Researcher: An arginine on a helix, next to a tryptophan, marks this site on a glutaredoxin from unclassified Actinomycetota. The binder is an antibody Fv.

Target: MSSILFVTRAGCMLCAEARPLVETEAARRGHAFEVADIDRLDWQARWGDRVPVVLRDGVEVLSGRFTRRLIRRALR

Starting design: VH: QVQLQQSGTELKKPGASVKISCKATGYNIIDDFTEWIKQRPGHGLEWIGEIYLKKDYINYNENFKGKATFTANTSSNTVYMQLSSLTSEDSAVYYCARTSKGTGIDYWGQGTLVTVSA VL: DIVMTQSQKFMSTSVGDRVSVTCKASQNIHFLLAWYQEKPGQSPKTLIYSAKHRASGVPDRFTGSASGTDFTLTITNVQSEDLAEYFCQQRFKGPYTFGGGTKLEIK

Predicted complex (target, then binder):
Amino acid sequence: MSSILFVTRAGCMLCAEARPLVETEAARRGHAFEVADIDRLDWQARWGDRVPVVLRDGVEVLSGRFTRRLIRRALR
Amino acid sequence: QVQLQQSGTELKKPGASVKISCKATGYNIIDDFTEWIKQRPGHGLEWIGEIYLKKDYINYNENFKGKATFTANTSSNTVYMQLSSLTSEDSAVYYCARTSKGTGIDYWGQGTLVTVSA
Amino acid sequence: DIVMTQSQKFMSTSVGDRVSVTCKASQNIHFLLAWYQEKPGQSPKTLIYSAKHRASGVPDRFTGSASGTDFTLTITNVQSEDLAEYFCQQRFKGPYTFGGGTKLEIK
Repeated sequence: MSSILFVTRAGCMLCAEARPLVETEAARRGHAFEVADIDRLDWQARWGDRVPVVLRDGVEVLSGRFTRRLIRRALR
Repeated sequence: QVQLQQSGTELKKPGASVKISCKATGYNIIDDFTEWIKQRPGHGLEWIGEIYLKKDYINYNENFKGKATFTANTSSNTVYMQLSSLTSEDSAVYYCARTSKGTGIDYWGQGTLVTVSA
Repeated sequence: DIVMTQSQKFMSTSVGDRVSVTCKASQNIHFLLAWYQEKPGQSPKTLIYSAKHRASGVPDRFTGSASGTDFTLTITNVQSEDLAEYFCQQRFKGPYTFGGGTKLEIK
């Protein structure tokens, strides 16, 4: 239904914790799921302080620390 | 209200430099990206690069490294682009633009025409 | 670099018609695609961001859509003031490249 882009970087503990939750919810909803490393995209200045970031069809729907409830709402 | 006001038309000879100003009102240039775009008839639009002062971040398109240099004066809320060693290939309209997070370019300057001729 | 292709350089239409301007990315850009309108004698104006979201003040007769790497700007109920060149730009990976443009003429 939608395309989910999980924006992350190496060494991000919040990202490591959040990624499986977001990936699982995306799968439950039939969304495509992909991962983007900000260091490979030169996104450090734009996103570096804010990872993890979740984009749904190119629009930010989550950033930083978010709960399973917030994930379910954002990917509904 | 957000506006980007660029400096006026420049007539230059080959080998000269030009410095184009982009004065922002309605926001602080430290907080958003400023991007520069070149428009030449028959060649469409080219992204020159971007500057984000909050992070001391500049990213040039490889094709413009050594040609374009970005600077800023935060006291006057103005971003500058200098073009060096001008040739006829540099004759174009140059735009500055503000980029907000998540939406890309949301405001464009009015453009600055640079004409390089002998 | 990501190549953005607008295969139609010119299109002609009439007031009241529906027209679609297309843009193809050379790789997945994850909906990070903008559409700009450049009217004669004016600077560009952002119409669409993130492939399908209208910028503030843009009439709802302008819609963006995407399928994979194929992107479409659709104008319904075309008006005479829609005479412009339309550009796409990918916003995924620098350098943030533009399509070659499509000039829309209104008869």

Modeller: That arginine is R46. Binder residues carry H: or L: for heavy or light chain, target residues have no prefix, and numbering is sequential along each chain. All structures and binding outcomes here are computed, not measured.

Researcher: L:L32 rests against W43 and G58, while L:Y96 grazes W43. What affinity change is expected from L:L32->F with L:Y96->H?

Modeller: A large decrease. The phenylalanine meets L5, W43 and L55, the histidine grazes R46, and hydrogen bonds to the D42 and G58 backbones disappear. The bulkier ring may displace its neighbours.

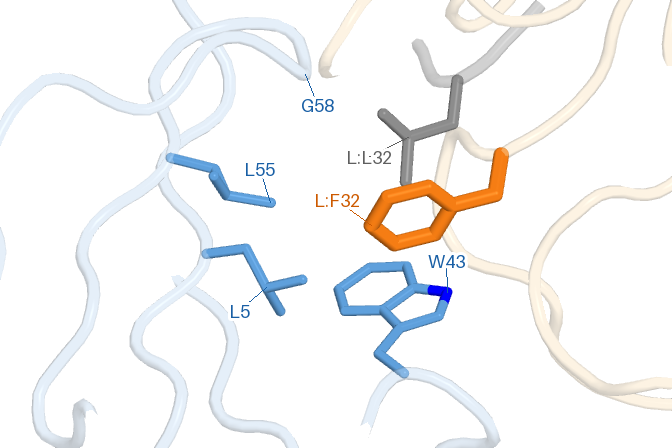
L:L32->F beside L5, W43, L55 and G58, with old side chains gray, new ones orange and target residues blue. Dashes in these pictures mark polar contacts in a single prediction; the text follows the consensus of the predictions, so the two can differ.

Researcher: H:E35 skims R46, and L:R91 sits near that same positive charge. Do H:E35->I and L:R91->W weaken predicted binding?

Modeller: No, they strengthen it, giving the best design so far. The isoleucine makes no steady contact, and the tryptophan brushes W43 and R46. Removing repulsion between arginines probably helps.

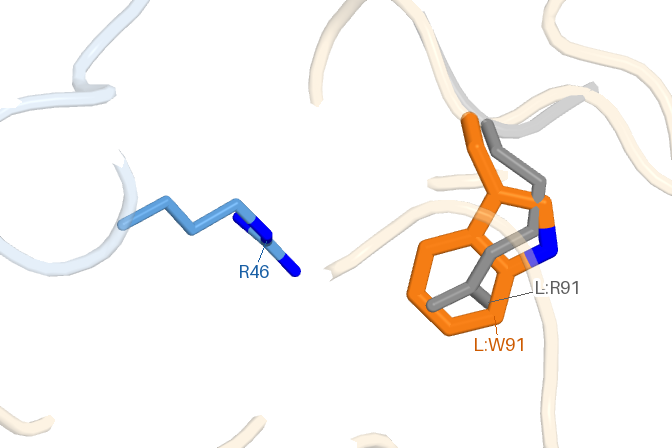
L:R91->W beside R46.

Researcher: H:F33 covers A45 and R46, and L:K93 touches L41. Are H:F33->E and L:K93->F likely to reinforce the interaction?

Modeller: No, likely to undermine it badly. L:F93 keeps L41, but H:E33 reaches only A45, and H:E50 loses its salt bridge to R46. The original ring may hold that arginine in place.

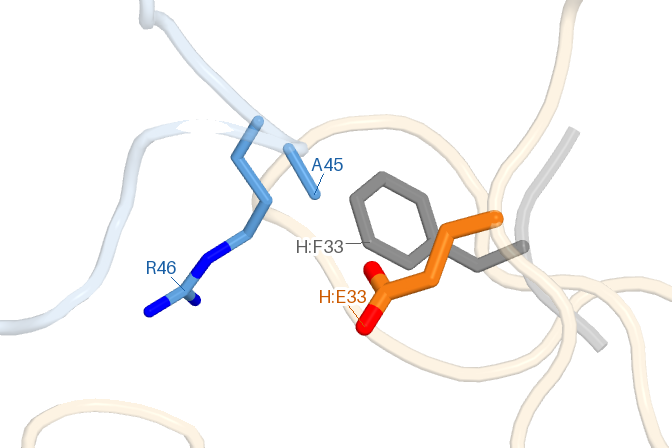
H:F33->E beside A45 and R46.

Researcher: H:T99 has no steady contact, H:G102 grazes R46, and L:K52 pairs with D57. Are H:T99->S, H:G102->R and L:K52->R predicted to strengthen or weaken binding?

Modeller: To strengthen it, so all are kept. H:S99 brushes R46, and L:R52 preserves the salt bridge. Despite nearby R50, H:R102 lies against R46 and W47 and hydrogen-bonds to the R46 backbone, plausibly explaining the gain.

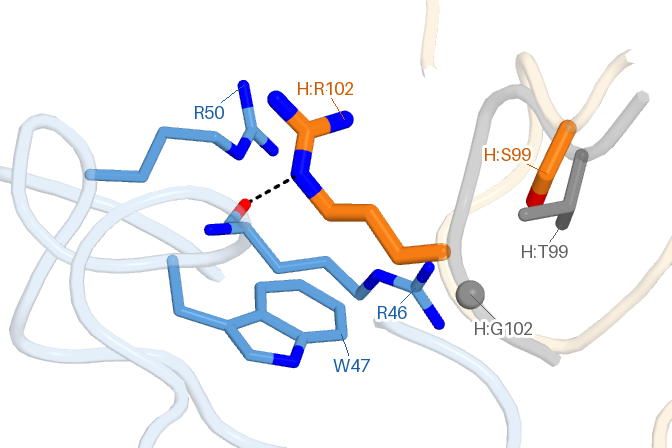
H:G102->R and H:T99->S beside R46, W47 and R50.

Researcher: L:S50 hydrogen-bonds to the G58 backbone, and L:H53 touches V59. How should affinity respond to L:S50->R with L:H53->R?

Modeller: It is expected to fall. The hydrogen bond survives, but V59 is only grazed, and packing on A45, W47 and S3 is lost elsewhere. Long, positive side chains may crowd this strand.

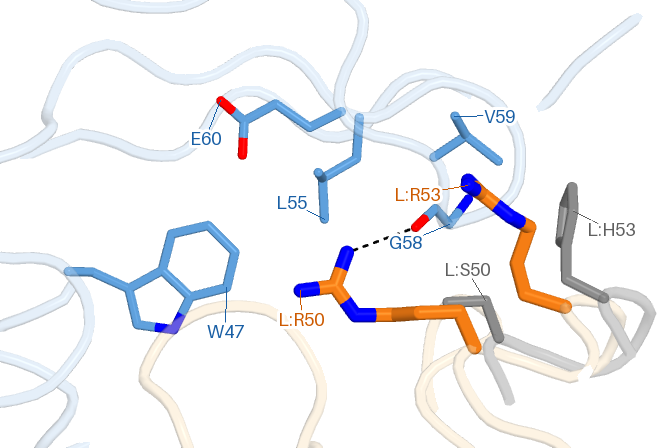
L:S50->R and L:H53->R beside G58, V59 and E60.

Researcher: H:R102 holds R46 and W47, while L:F92 covers L41 and W43. Do H:R102->Y and L:F92->L make a weaker predicted binder?

Modeller: Yes, weaker. The tyrosine hardly reaches R46, the leucine keeps W43 but loses L41, and hydrogen bonds to D42 vanish. Either substitution could be responsible.

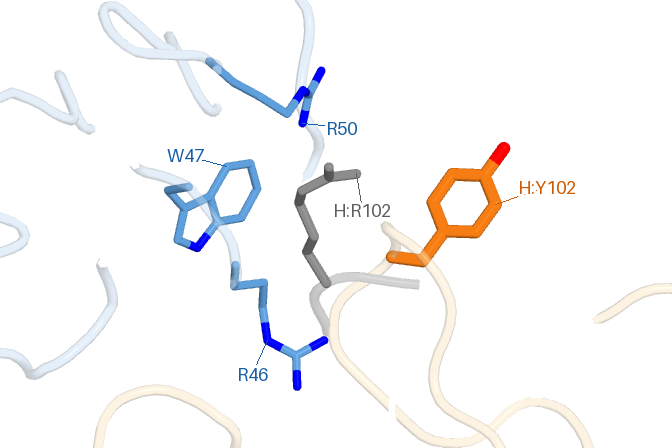
H:R102->Y beside R46, W47 and R50.

Researcher: With L:H53 on V59 and L:F92 on L41 and W43, is L:H53->L plus L:F92->G likely to reinforce binding?

Modeller: No, likely to undermine it severely. The leucine shifts to D57. Glycine keeps the backbone hydrogen bond to W43 but has no side chain to cover the hydrophobic patch, a probable cost.

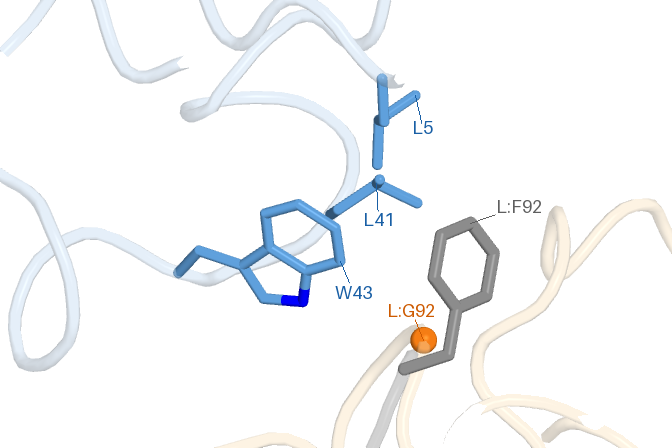
L:F92->G beside L5, L41 and W43.

Researcher: H:R102 contacts R46 and W47, L:F31 contacts S3 and D57, and L:W91 now lies against R46. Which way do H:R102->P, L:F31->Y and L:W91->H move predicted binding?

Modeller: They weaken it. The tyrosine keeps the old contacts, but proline retains only W47 and histidine has no steady partner. Uncovering R46 seems the likeliest cause.

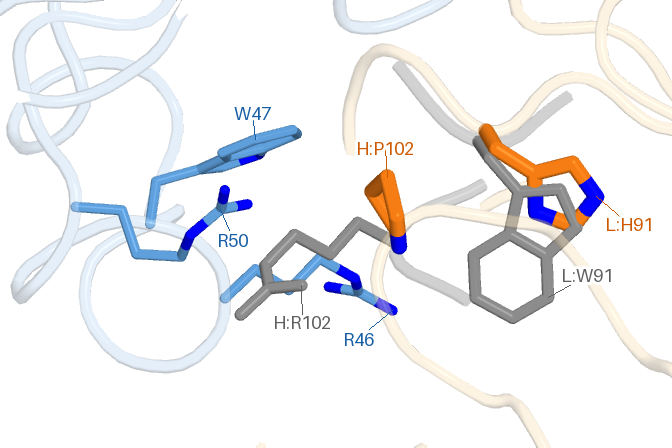
H:R102->P and L:W91->H beside R46, W47 and R50.

Researcher: H:K101 has no steady contact, and L:H53 touches V59. What is the expected affinity change for H:K101->P with L:H53->N?

Modeller: An increase, making this mutant the best design so far. The asparagine only skims V59. Proline settles against R46 and W47, while H:R102 leaves W47 for a salt bridge with E60. The proline may stiffen CDR-H3 in a useful shape.

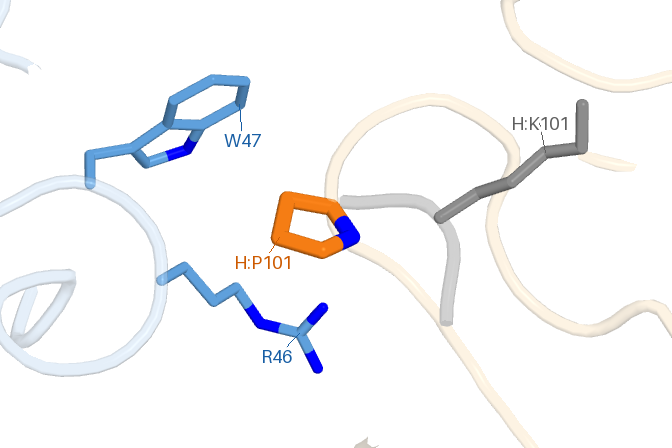
H:K101->P beside R46 and W47.

Researcher: H:I35 grazes R46, while H:Y57 hydrogen-bonds to D42 and touches A45. Do H:I35->T and H:Y57->W weaken predicted binding?

Modeller: No, it is essentially unchanged, and neither is kept. Threonine makes no steady contact. Tryptophan spreads over D42, Q44 and A45, perhaps offsetting the lost hydrogen bond.

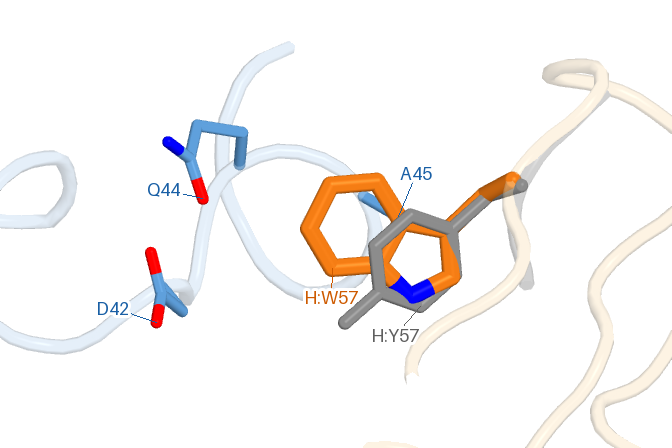
H:Y57->W beside D42, Q44 and A45.

Researcher: H:R102 pairs with E60, and L:Y96 brushes W43 and R46. Are H:R102->G and L:Y96->L likely to reinforce the interaction?

Modeller: No, likely to undermine it greatly. The new residues make only glancing contacts, the E60 salt bridge goes, and H:P101 and L:W91 lose their packing. The enclosure around R46 appears to loosen.

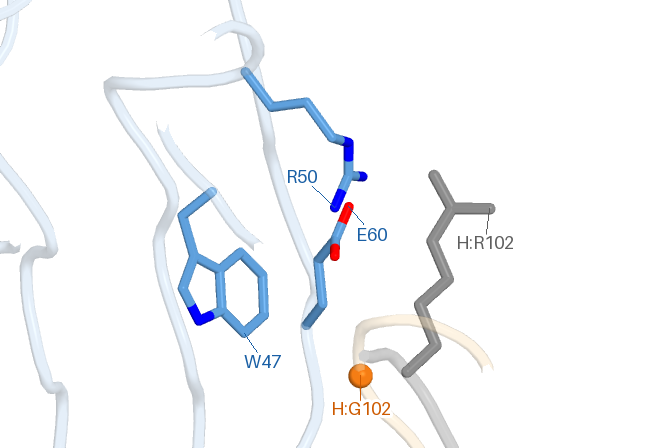
H:R102->G beside W47, R50 and E60.

Researcher: H:Y57 contacts D42 and A45, and L:F31 contacts S3 and D57. Are H:Y57->S and L:F31->M predicted to strengthen or weaken binding?

Modeller: Neither; it stays about the same, so the best design so far stands. Serine grazes A45, methionine keeps D57, and H:Y52 picks up A45, possibly compensating. The tyrosine's hydrogen bond to D42 looks dispensable.

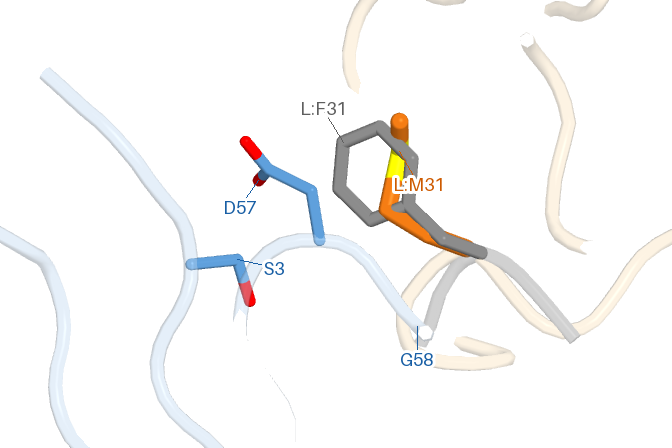
L:F31->M beside S3, D57 and G58.

Researcher: L:L32 lies against W43 and G58, and L:R52 pairs with D57. What is expected of affinity after L:L32->H and L:R52->V?

Modeller: A steep drop. Histidine keeps only W43, and valine has no steady contact. Losing the salt bridge and putting a polar ring on a hydrophobic surface could both hurt.

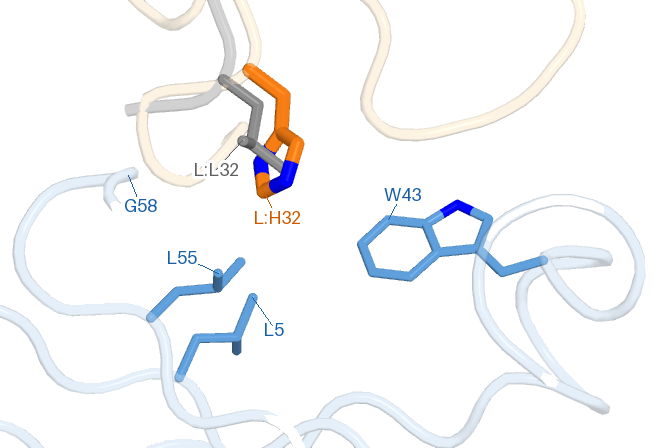
L:L32->H beside L5, W43, L55 and G58.

Researcher: H:K55 touches A45 and pairs with D49, L:N28 grazes E34, and L:S50 bonds to G58. Do H:K55->Y, L:N28->V and L:S50->R weaken predicted binding?

Modeller: Yes, greatly. Valine and arginine keep the old contacts, but tyrosine trades the salt bridge for a hydrogen bond, and packing on W47 and L41 slips elsewhere. Lost charge pairing or crowding near G58 may be responsible.

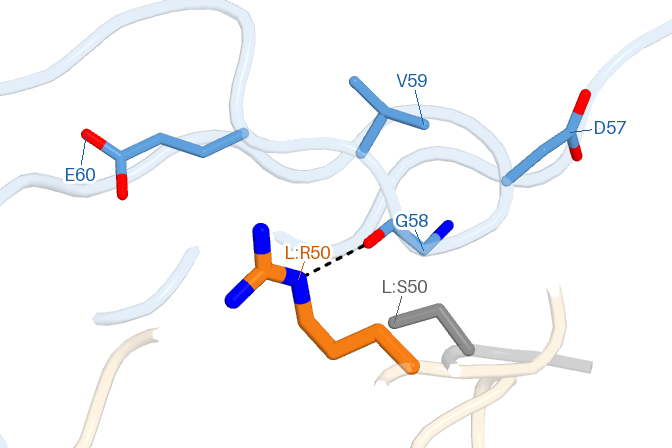
L:S50->R beside D57, G58, V59 and E60.

Researcher: L:F31 touches S3 and D57, and L:R52 pairs with D57. Are L:F31->H and L:R52->H likely to reinforce binding?

Modeller: No, likely to undermine it. Both histidines touch D57, but the S3 contact and salt bridge go. Being mostly uncharged, histidine is probably a poor substitute for arginine here.

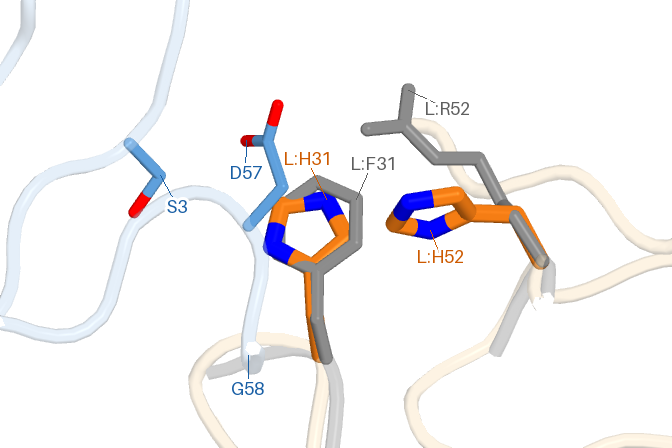
L:F31->H and L:R52->H beside S3, D57 and G58.

Researcher: H:E50 pairs with R46, L:F31 touches S3 and D57, and L:F92 covers L41 and W43. Do the predictions have H:E50->D, L:F31->D and L:F92->L strengthening or weakening binding?

Modeller: Weakening it sharply. Leucine keeps the old contacts, but the shorter H:D50 misses R46. L:D31 puts negative charge beside D57, which loses L:R52. The broken salt bridges probably matter most.

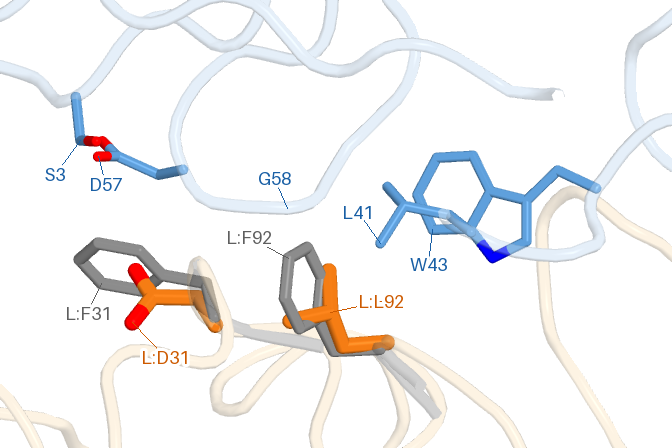
L:F92->L and L:F31->D beside S3, L41, W43 and D57.

Researcher: H:P101 rests on R46 and W47, L:F92 covers L41 and W43, and L:Y96 brushes W43 and R46. What affinity change is expected from H:P101->F, L:F92->M and L:Y96->W?

Modeller: A large decrease. Phenylalanine keeps only R46, methionine preserves the old contacts, and tryptophan adds packing on D42 and W43. The contacts don't readily explain so large a loss.

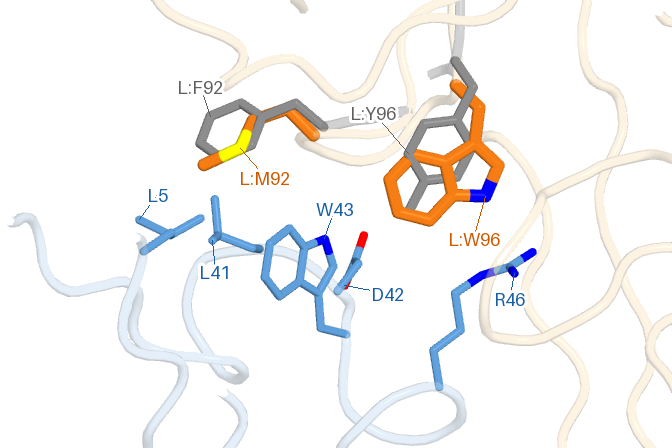
L:F92->M and L:Y96->W beside L41, D42, W43 and R46.

Researcher: Which design is best overall?

Modeller: The one carrying H:E35->I, H:T99->S, H:K101->P, H:G102->R, L:K52->R, L:H53->N and L:R91->W. It has a confidently modelled interface and is predicted to bind far better than the start.

Final design: VH: QVQLQQSGTELKKPGASVKISCKATGYNIIDDFTIWIKQRPGHGLEWIGEIYLKKDYINYNENFKGKATFTANTSSNTVYMQLSSLTSEDSAVYYCARSSPRTGIDYWGQGTLVTVSA VL: DIVMTQSQKFMSTSVGDRVSVTCKASQNIHFLLAWYQEKPGQSPKTLIYSARNRASGVPDRFTGSASGTDFTLTITNVQSEDLAEYFCQQWFKGPYTFGGGTKLEIK

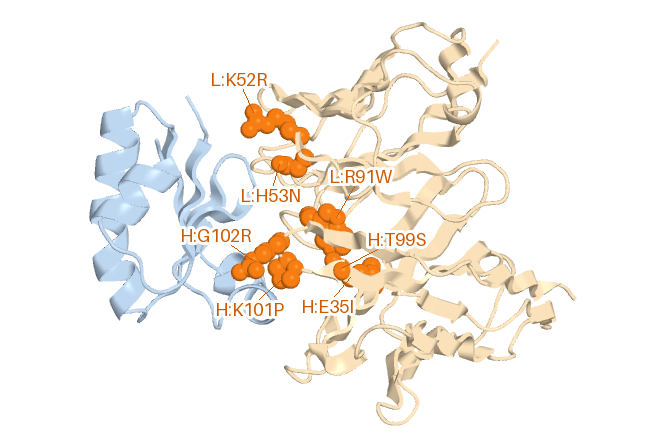
The whole final complex, with the target pale blue, the binder pale orange and side chains that differ from the start as orange spheres.

Researcher: What does this target want from a binder?

Modeller: Substitutions always came in groups, so individual roles are inferred. The predictions favor enclosing R46 with glutamate at H:50, aromatic rings at H:33 and L:91, and proline at H:101, which also meets W47. They favor positive partners for the acidic residues: H:K55 for D49, L:R52 for D57 and H:R102 for E60. Around W43 they favor hydrophobic L:L32 and L:F92, with tyrosine retained at L:96 and a small serine at L:50 against G58. H:57 appears tolerant, and L:31 seems to accept methionine.

The predictions argue against shortening H:E50, removing those positive partners, stripping the side chain from L:92, or placing a ring at L:32, arginine at L:50 or L:91, or an acid beside D57.